The site on this target, an HTH gntR-type domain-containing protein from Actinomycetes, poses a problem of mixed chemistry. Its N-terminal loop alternates acidic and nonpolar side chains, and the neighbouring helices add amides, another carboxylate and more hydrocarbon. A binder must replace the water around the charged groups with suitable partners while also covering the greasy ones.

Target sequence: MDIDIDPDSSTAPFDQLRLQIIEQVRSGQLIAGTKIPTVRALAVEVGLAPNTVAKAYRELGEQGVIETRGKQGTFIASGGDPIRAGAEKAATGYVHELRKLGVSDEEILGFVQSALRGAE

Starting binder, a nanobody: QVQLQESGGGLVQAGGSLRLSCAASERSVSKHRAGWFRQGPGKEREFAAAISRKGSITYYADSVKGRFTISRDNDKNTVYLQMNSLKPDDTAVYYCAARPTYSGGRRTSPSGYDYWGQGTQVTVSS

Backbone model:
Amino acid sequence: MDIDIDPDSSTAPFDQLRLQIIEQVRSGQLIAGTKIPTVRALAVEVGLAPNTVAKAYRELGEQGVIETRGKQGTFIASGGDPIRAGAEKAATGYVHELRKLGVSDEEILGFVQSALRGAE
Amino acid sequence: QVQLQESGGGLVQAGGSLRLSCAASERSVSKHRAGWFRQGPGKEREFAAAISRKGSITYYADSVKGRFTISRDNDKNTVYLQMNSLKPDDTAVYYCAARPTYSGGRRTSPSGYDYWGQGTQVTVSS
């Protein structure tokens, strides 16, 4: 795992860390099942506060990029394309939350279409 | 103490190519982030390129982006700068620099780097 943090960047350190891990997974440099350093070990290596690294790891876990295996440590998530896994998890969460609000499936699709047009 | 030595400089015609090398006397450079800086006549030392410790993350000044490629071979304790499509404005002394992975200094500032080579002259004729 190859991390290069610039504390003076306009991009927050936890986002730099998160995006660099994502890119290394996409490129095949970090393959599924690879063990990654503990929060404390990585924080020392790159000169970040442990809470900053913990935030990045939590967000990567929520995105399906990494997974915790209890005392065995933290690993790159299994199941092939981590971008696809993260996208599927995000889509499932979105549908779940909107259904709880009583939003119809047609409106769920419509809100996604509106967001895509606004992001252009 | 990390000792860095550049090589591969020289005289080249505009449009030509050169490959600079930066060798360390010890394996310590393979544990450091690295960069290339340059100083043209009458100018301050400016950032050209930087590379992460393992070489997978690279950065370039806008003036060299697309023409220069930084790389490294940690088994040889060497950092490279491949310079293509050279212009007269690329004429400068090129310096290799290194810094720890935990350094808080700026990647693009000379003050962000702890170790420096002596420099190698690159002259691009029109």

Residues are numbered sequentially along each chain, not by an antibody scheme. All structures and effects on binding here come from a computer model's predictions, not from measurement. The starting binder is the first lead.

## Design 1: position 52

The change is S to L at position 52, in CDR2, where serine hydrogen-bonds to target D2 and rests against D4. The modelled interface deteriorates sharply, and no reliable pose emerges. Leucine probably crowds these carboxylates while offering them no hydrogen bond.

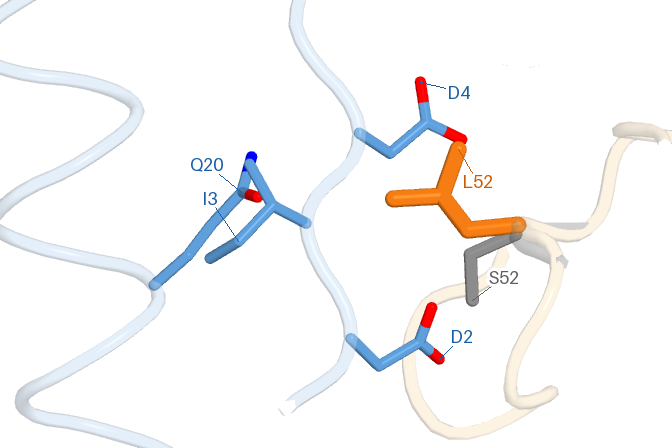
S to L at position 52, overlaid on the lead's pose near target D2, I3, D4 and Q20, with the old side chain gray, the new one orange and target residues blue. Here and below, any dashes link polar atoms that lie close in one sampled model; the description keeps to bonds found in a majority of the models.

## Design 2: position 101

In CDR3, T101 hydrogen-bonds to the backbone of target E45. Changing T to L at position 101 is predicted to be harmful. Leucine lies against E45 without that bond, and new contacts elsewhere, including a salt bridge from binder R107 to target D4, do not compensate. Trading a polar contact for hydrocarbon beside a carboxylate may be the cost.

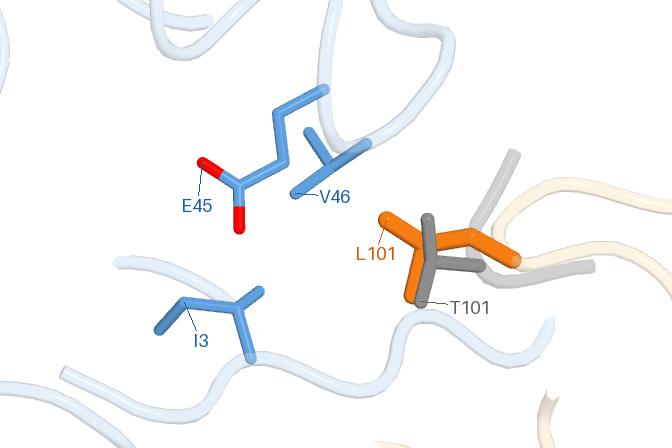
T to L at position 101, with target I3, E45 and V46.

## Design 3: position 104

Next comes G to V at position 104, a CDR3 glycine that only grazes target P7 and D8. The change is predicted to be harmless but brings no gain, so it is not kept. Valine still just brushes P7, apparently too short to add useful packing, and binder S56 loses its hydrogen bond to target Q29.

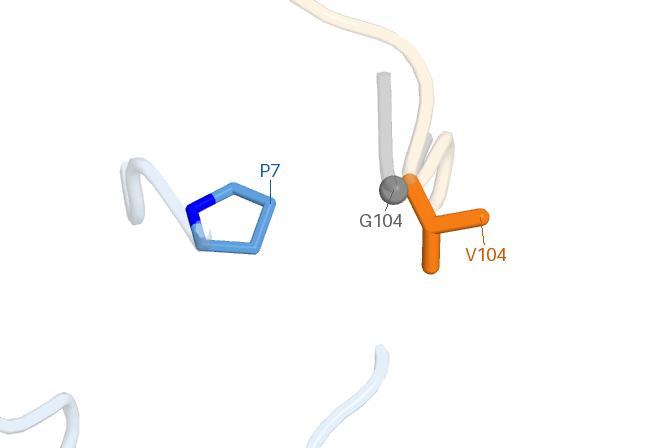
G to V at position 104, with target P7.

## Design 4: positions 104 and 107

G to R at position 104, near target P7 and D8, is paired with R to Y at position 107, whose arginine forms a salt bridge with target D6. The pair is predicted to be very harmful, leaving the binding geometry uncertain. Losing the salt bridge is a plausible cause, as is placing a charge beside proline.

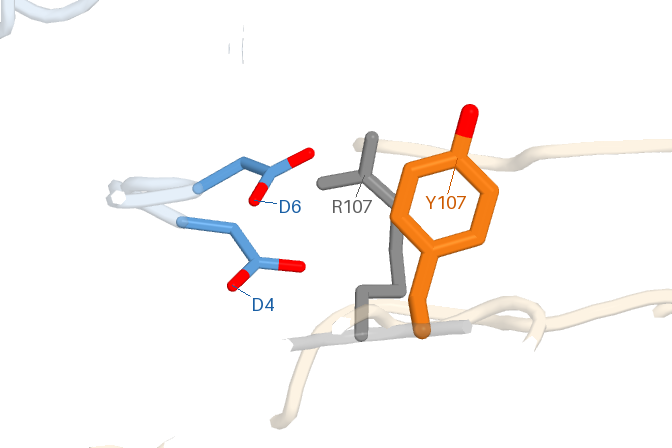
R to Y at position 107, with target D4 and D6.

## Design 5: position 104

The glycine skimming target P7 and D8 now undergoes the change G to M at position 104. The modelled interface improves, and this design becomes the current lead. Methionine packs against P7, suggesting that a long, flexible, nonpolar side chain reaches a surface that branched valine cannot.

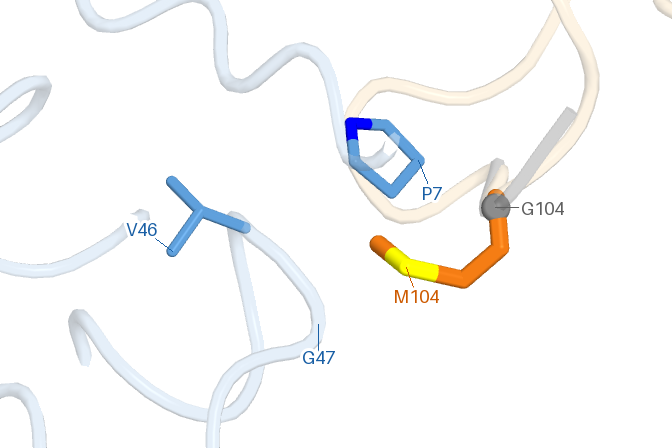
G to M at position 104, with target P7, V46 and G47.

## Design 6: positions 57 and 106

Binder I57, in CDR2, leans on target Q20, while R106, in CDR3, packs and pairs its charge with target D8. With I to F at position 57 and R to G at position 106, the modelled interface deteriorates severely and has no dependable pose. The ring may be too bulky, or the missing salt bridge may matter more.

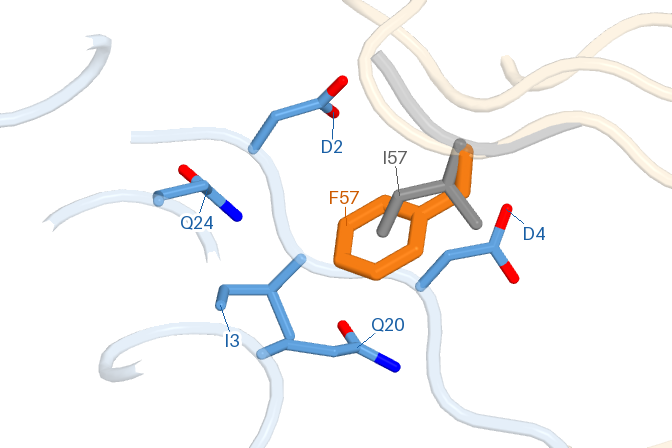
I to F at position 57, overlaid on the lead's pose near target D2, I3, D4, Q20 and Q24.

## Design 7: position 57

The isoleucine against target Q20 is changed alone, I to R at position 57. The prediction is that this is harmful. Yet arginine keeps the Q20 contact and adds a salt bridge to target E23, and binder Y59 gains a hydrogen bond to target D4. These contacts do not explain the loss; perhaps confining a flexible, well-hydrated side chain costs more than the ion pair returns.

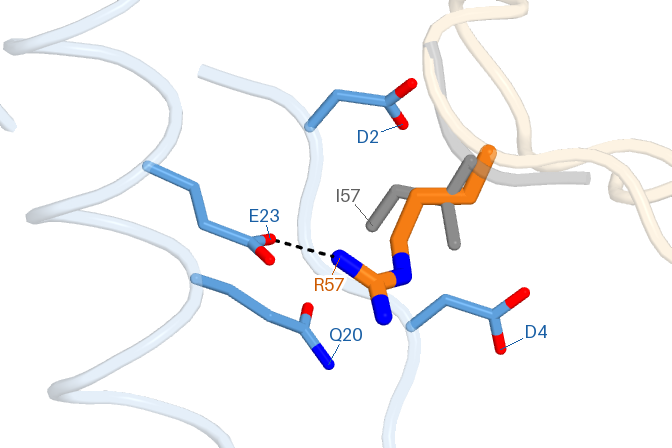
I to R at position 57, with target D2, D4, Q20 and E23.

## Design 8: position 54

This design changes K to S at position 54, where the CDR2 lysine lies against target D2 and hydrogen-bonds to it through its backbone. The change is predicted to be strongly harmful, and the binder finds no convincing placement. Serine could supply the same backbone bond, so the lysine's packing or positive charge probably matters.

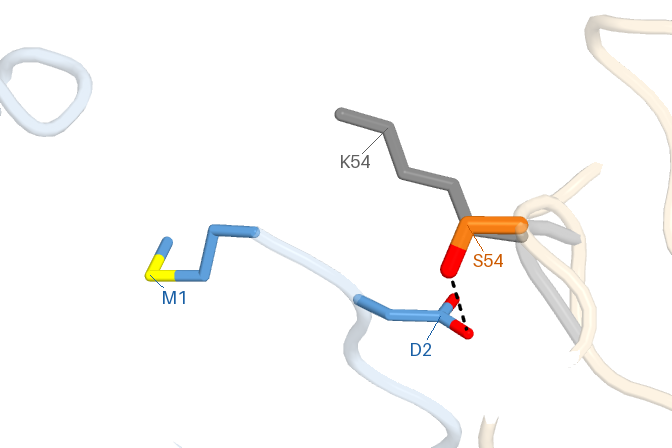
K to S at position 54, with target M1 and D2.

## Design 9: positions 101 and 104

Aromatic rings enter CDR3 through T to Y at position 101 and M to F at position 104. The old residues bond to the backbone of target E45 and pack on P7, respectively. A steep deterioration of the modelled interface follows, with no trustworthy pose. Rigid rings may fit poorly here, though neither change can be singled out.

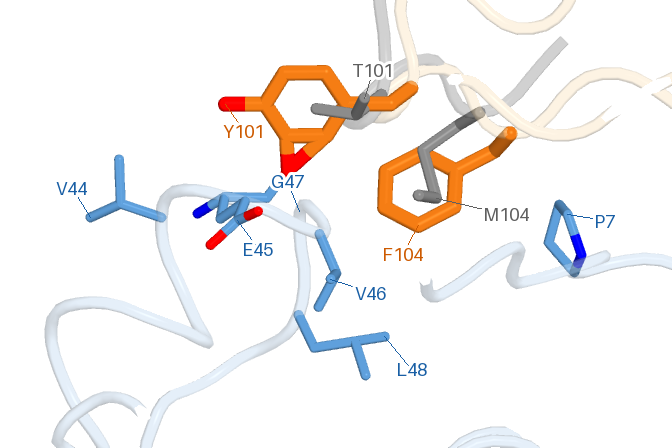
T to Y at position 101 and M to F at position 104, with target P7 and V44 through L48.

## Design 10: positions 52 and 56

S to G at position 52 accompanies S to R at position 56. Both serines hydrogen-bond to target D2, and S56 does so through its backbone as well. Together the changes are predicted to be highly harmful, and the pose becomes uncertain. A likely reading is that added positive charge cannot replace small hydroxyl groups positioned around the carboxylate.

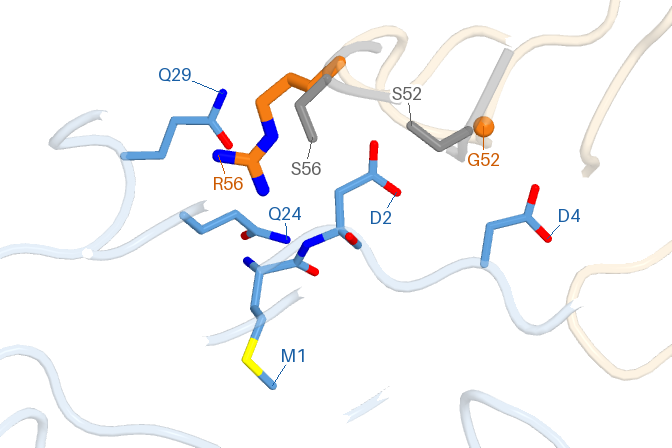
S to G at position 52 and S to R at position 56, with target M1, D2, D4, Q24 and Q29.

## Design 11: positions 30 and 53

S to L at position 30 alters a CDR1 residue with no lasting target contact, and R to K at position 53 alters a CDR2 salt bridge to target E45. The pair is predicted to be helpful and joins M104 in the current lead.

L30 stays off the target, and K53 keeps the salt bridge. Elsewhere, binder I57 gains packing on target I3, and binder Y102 on target V46 and G47, while T101 and Y102 give up hydrogen bonds to the target's E45 backbone. The benefit may come from this resettling toward nonpolar contact, but cannot be assigned to either change.

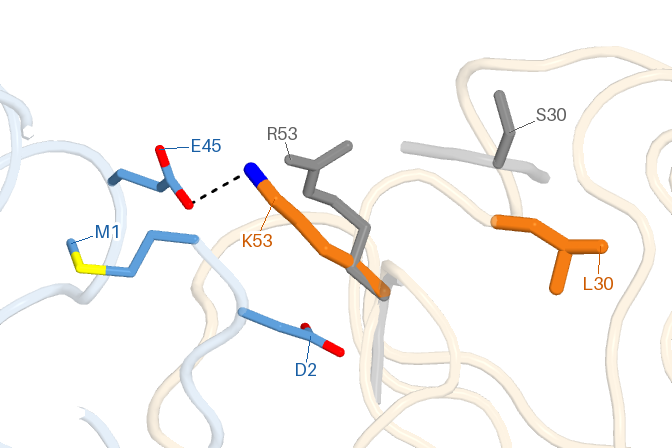
S to L at position 30 and R to K at position 53, with target M1, D2 and E45.

## Design 12: positions 51 and 52

I to V at position 51, which hardly meets target D4, comes with S to V at position 52, the hydrogen-bond partner of target D2. The modelled interface deteriorates greatly, without a credible pose. Given the earlier result with leucine alone, losing the serine is the likelier cause.

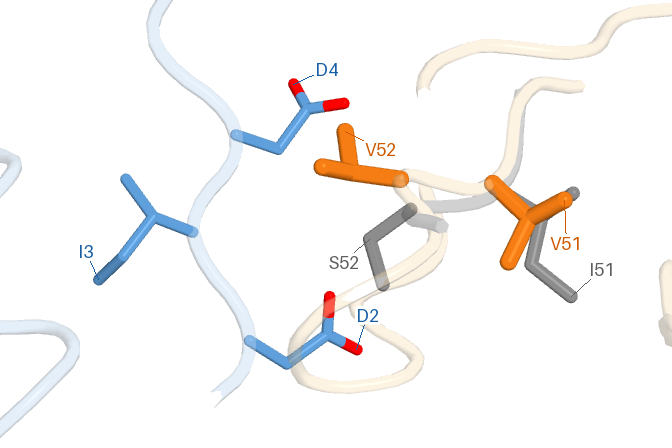
I to V at position 51 and S to V at position 52, overlaid on the lead's pose near target D2, I3 and D4.

## Design 13: position 33

In CDR1, R33 forms a salt bridge with target D4 and hydrogen-bonds to the I5 backbone. R to N at position 33 is predicted to be very harmful. Asparagine still touches and hydrogen-bonds to D4, and binder R99 takes up a salt bridge with it. However, the target's I5 backbone loses its bonds to binder positions 33 and 103, and binder Y102 loses its packing. Arginine's reach appears to secure the target loop in a way that a replacement charge does not.

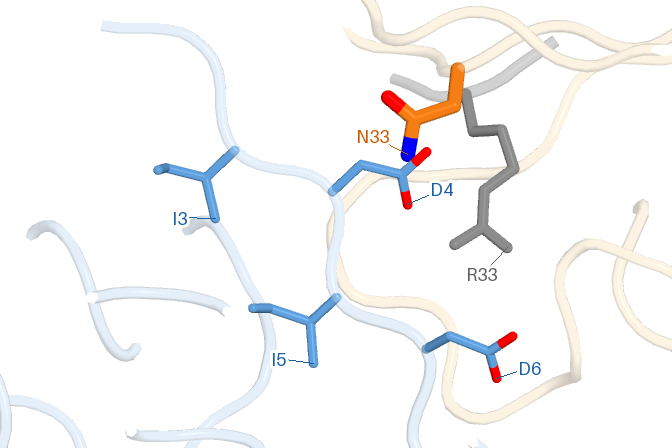
R to N at position 33, with target I3, D4, I5 and D6.

## Design 14: position 54

K to S at position 54 returns, now in the current lead, where lysine still packs on target D2 and bonds to it through its backbone. Again the modelled interface deteriorates sharply and no firm pose is found. The dependence on this side chain seems to survive the change next door.

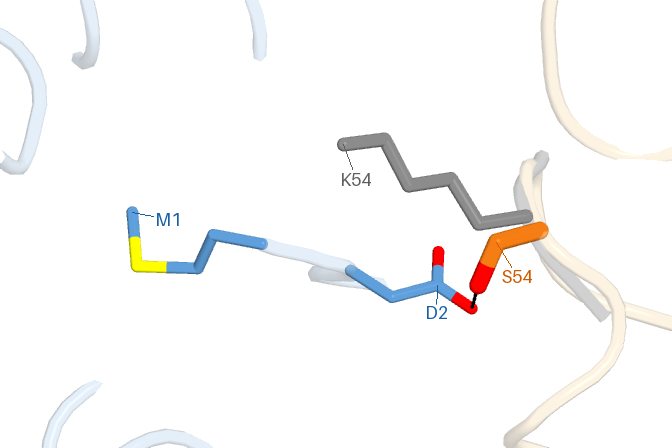
K to S at position 54, with target M1 and D2.

## Design 15: positions 57 and 104

I to F at position 57 is combined with M to G at position 104. In this lead, I57 packs on target I3 and Q20, while M104 sits among target I5, P7, V46 and L48 and shares a backbone hydrogen bond with V46. Considerable harm is predicted, with the binder's placement unresolved. Glycine would vacate that hydrophobic patch, but phenylalanine may also contribute.

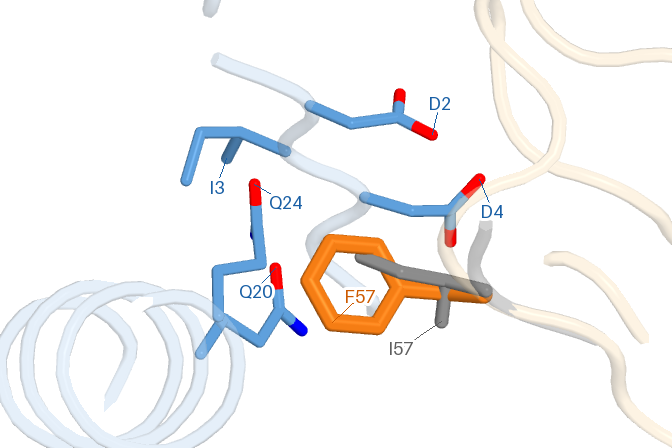
I to F at position 57, overlaid on the lead's pose near target D2, I3, D4, Q20 and Q24.

## Design 16: positions 54 and 103

K to I at position 54, against target D2, is joined by S to R at position 103. This CDR3 serine touches target V46 and makes backbone hydrogen bonds with I5 and E45. The modelled interface deteriorates substantially.

I54 keeps the D2 contacts and adds target M1, while R103 reaches target M1 and I3 and forms a salt bridge with E45. But its backbone bond to E45 disappears, and binder Y102 and M104 lose their packing and backbone bond, respectively, with target V46. Arginine may displace CDR3, although the lost lysine charge could also count.

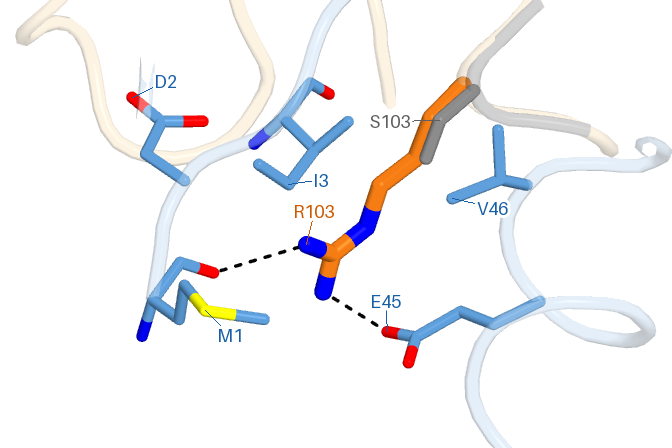
S to R at position 103, with target M1, D2, I3, E45 and V46.

## What the site asks for

The best overall is design 11, carrying L30, K53 and M104. Its modelled interface is confidently placed and greatly improved over the start.

Final sequence: QVQLQESGGGLVQAGGSLRLSCAASERSVLKHRAGWFRQGPGKEREFAAAISKKGSITYYADSVKGRFTISRDNDKNTVYLQMNSLKPDDTAVYYCAARPTYSMGRRTSPSGYDYWGQGTQVTVSS

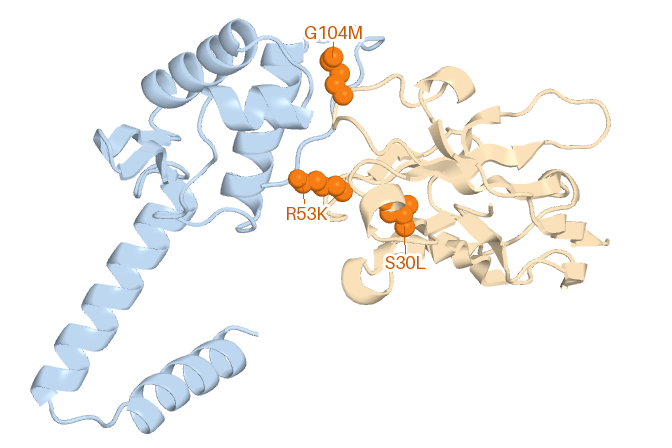
The final complex, with the target pale blue, the binder pale orange and side chains that differ from the start as orange spheres.

The predictions favor a CDR2 that surrounds target D2 with backbone donors, small hydroxyls at 52 and 56, and lysine at 54. They favor arginine at 33, bridging target D4 and the I5 backbone. Binder K53, R106 and R107 supply positive partners for target E45, D8, and D4 and D6, respectively, although none is tested alone.

For nonpolar contact, the model prefers isoleucine at 57 against target I3 and Q20, and flexible methionine at 104 among target I5, P7, V46 and L48. Binder Y102 covers target V46 and G47, while the backbone from 103 to 105 hydrogen-bonds to the target's main chain.

The changes to avoid, by these predictions, are hydrocarbon at 52, leucine at 101, and shorter side chains at 33 or 54. Aromatic rings at 57, 101 or 104 are suspect, though seen only in combinations. Even on this acidic surface, an extra salt bridge does not by itself improve the modelled interface.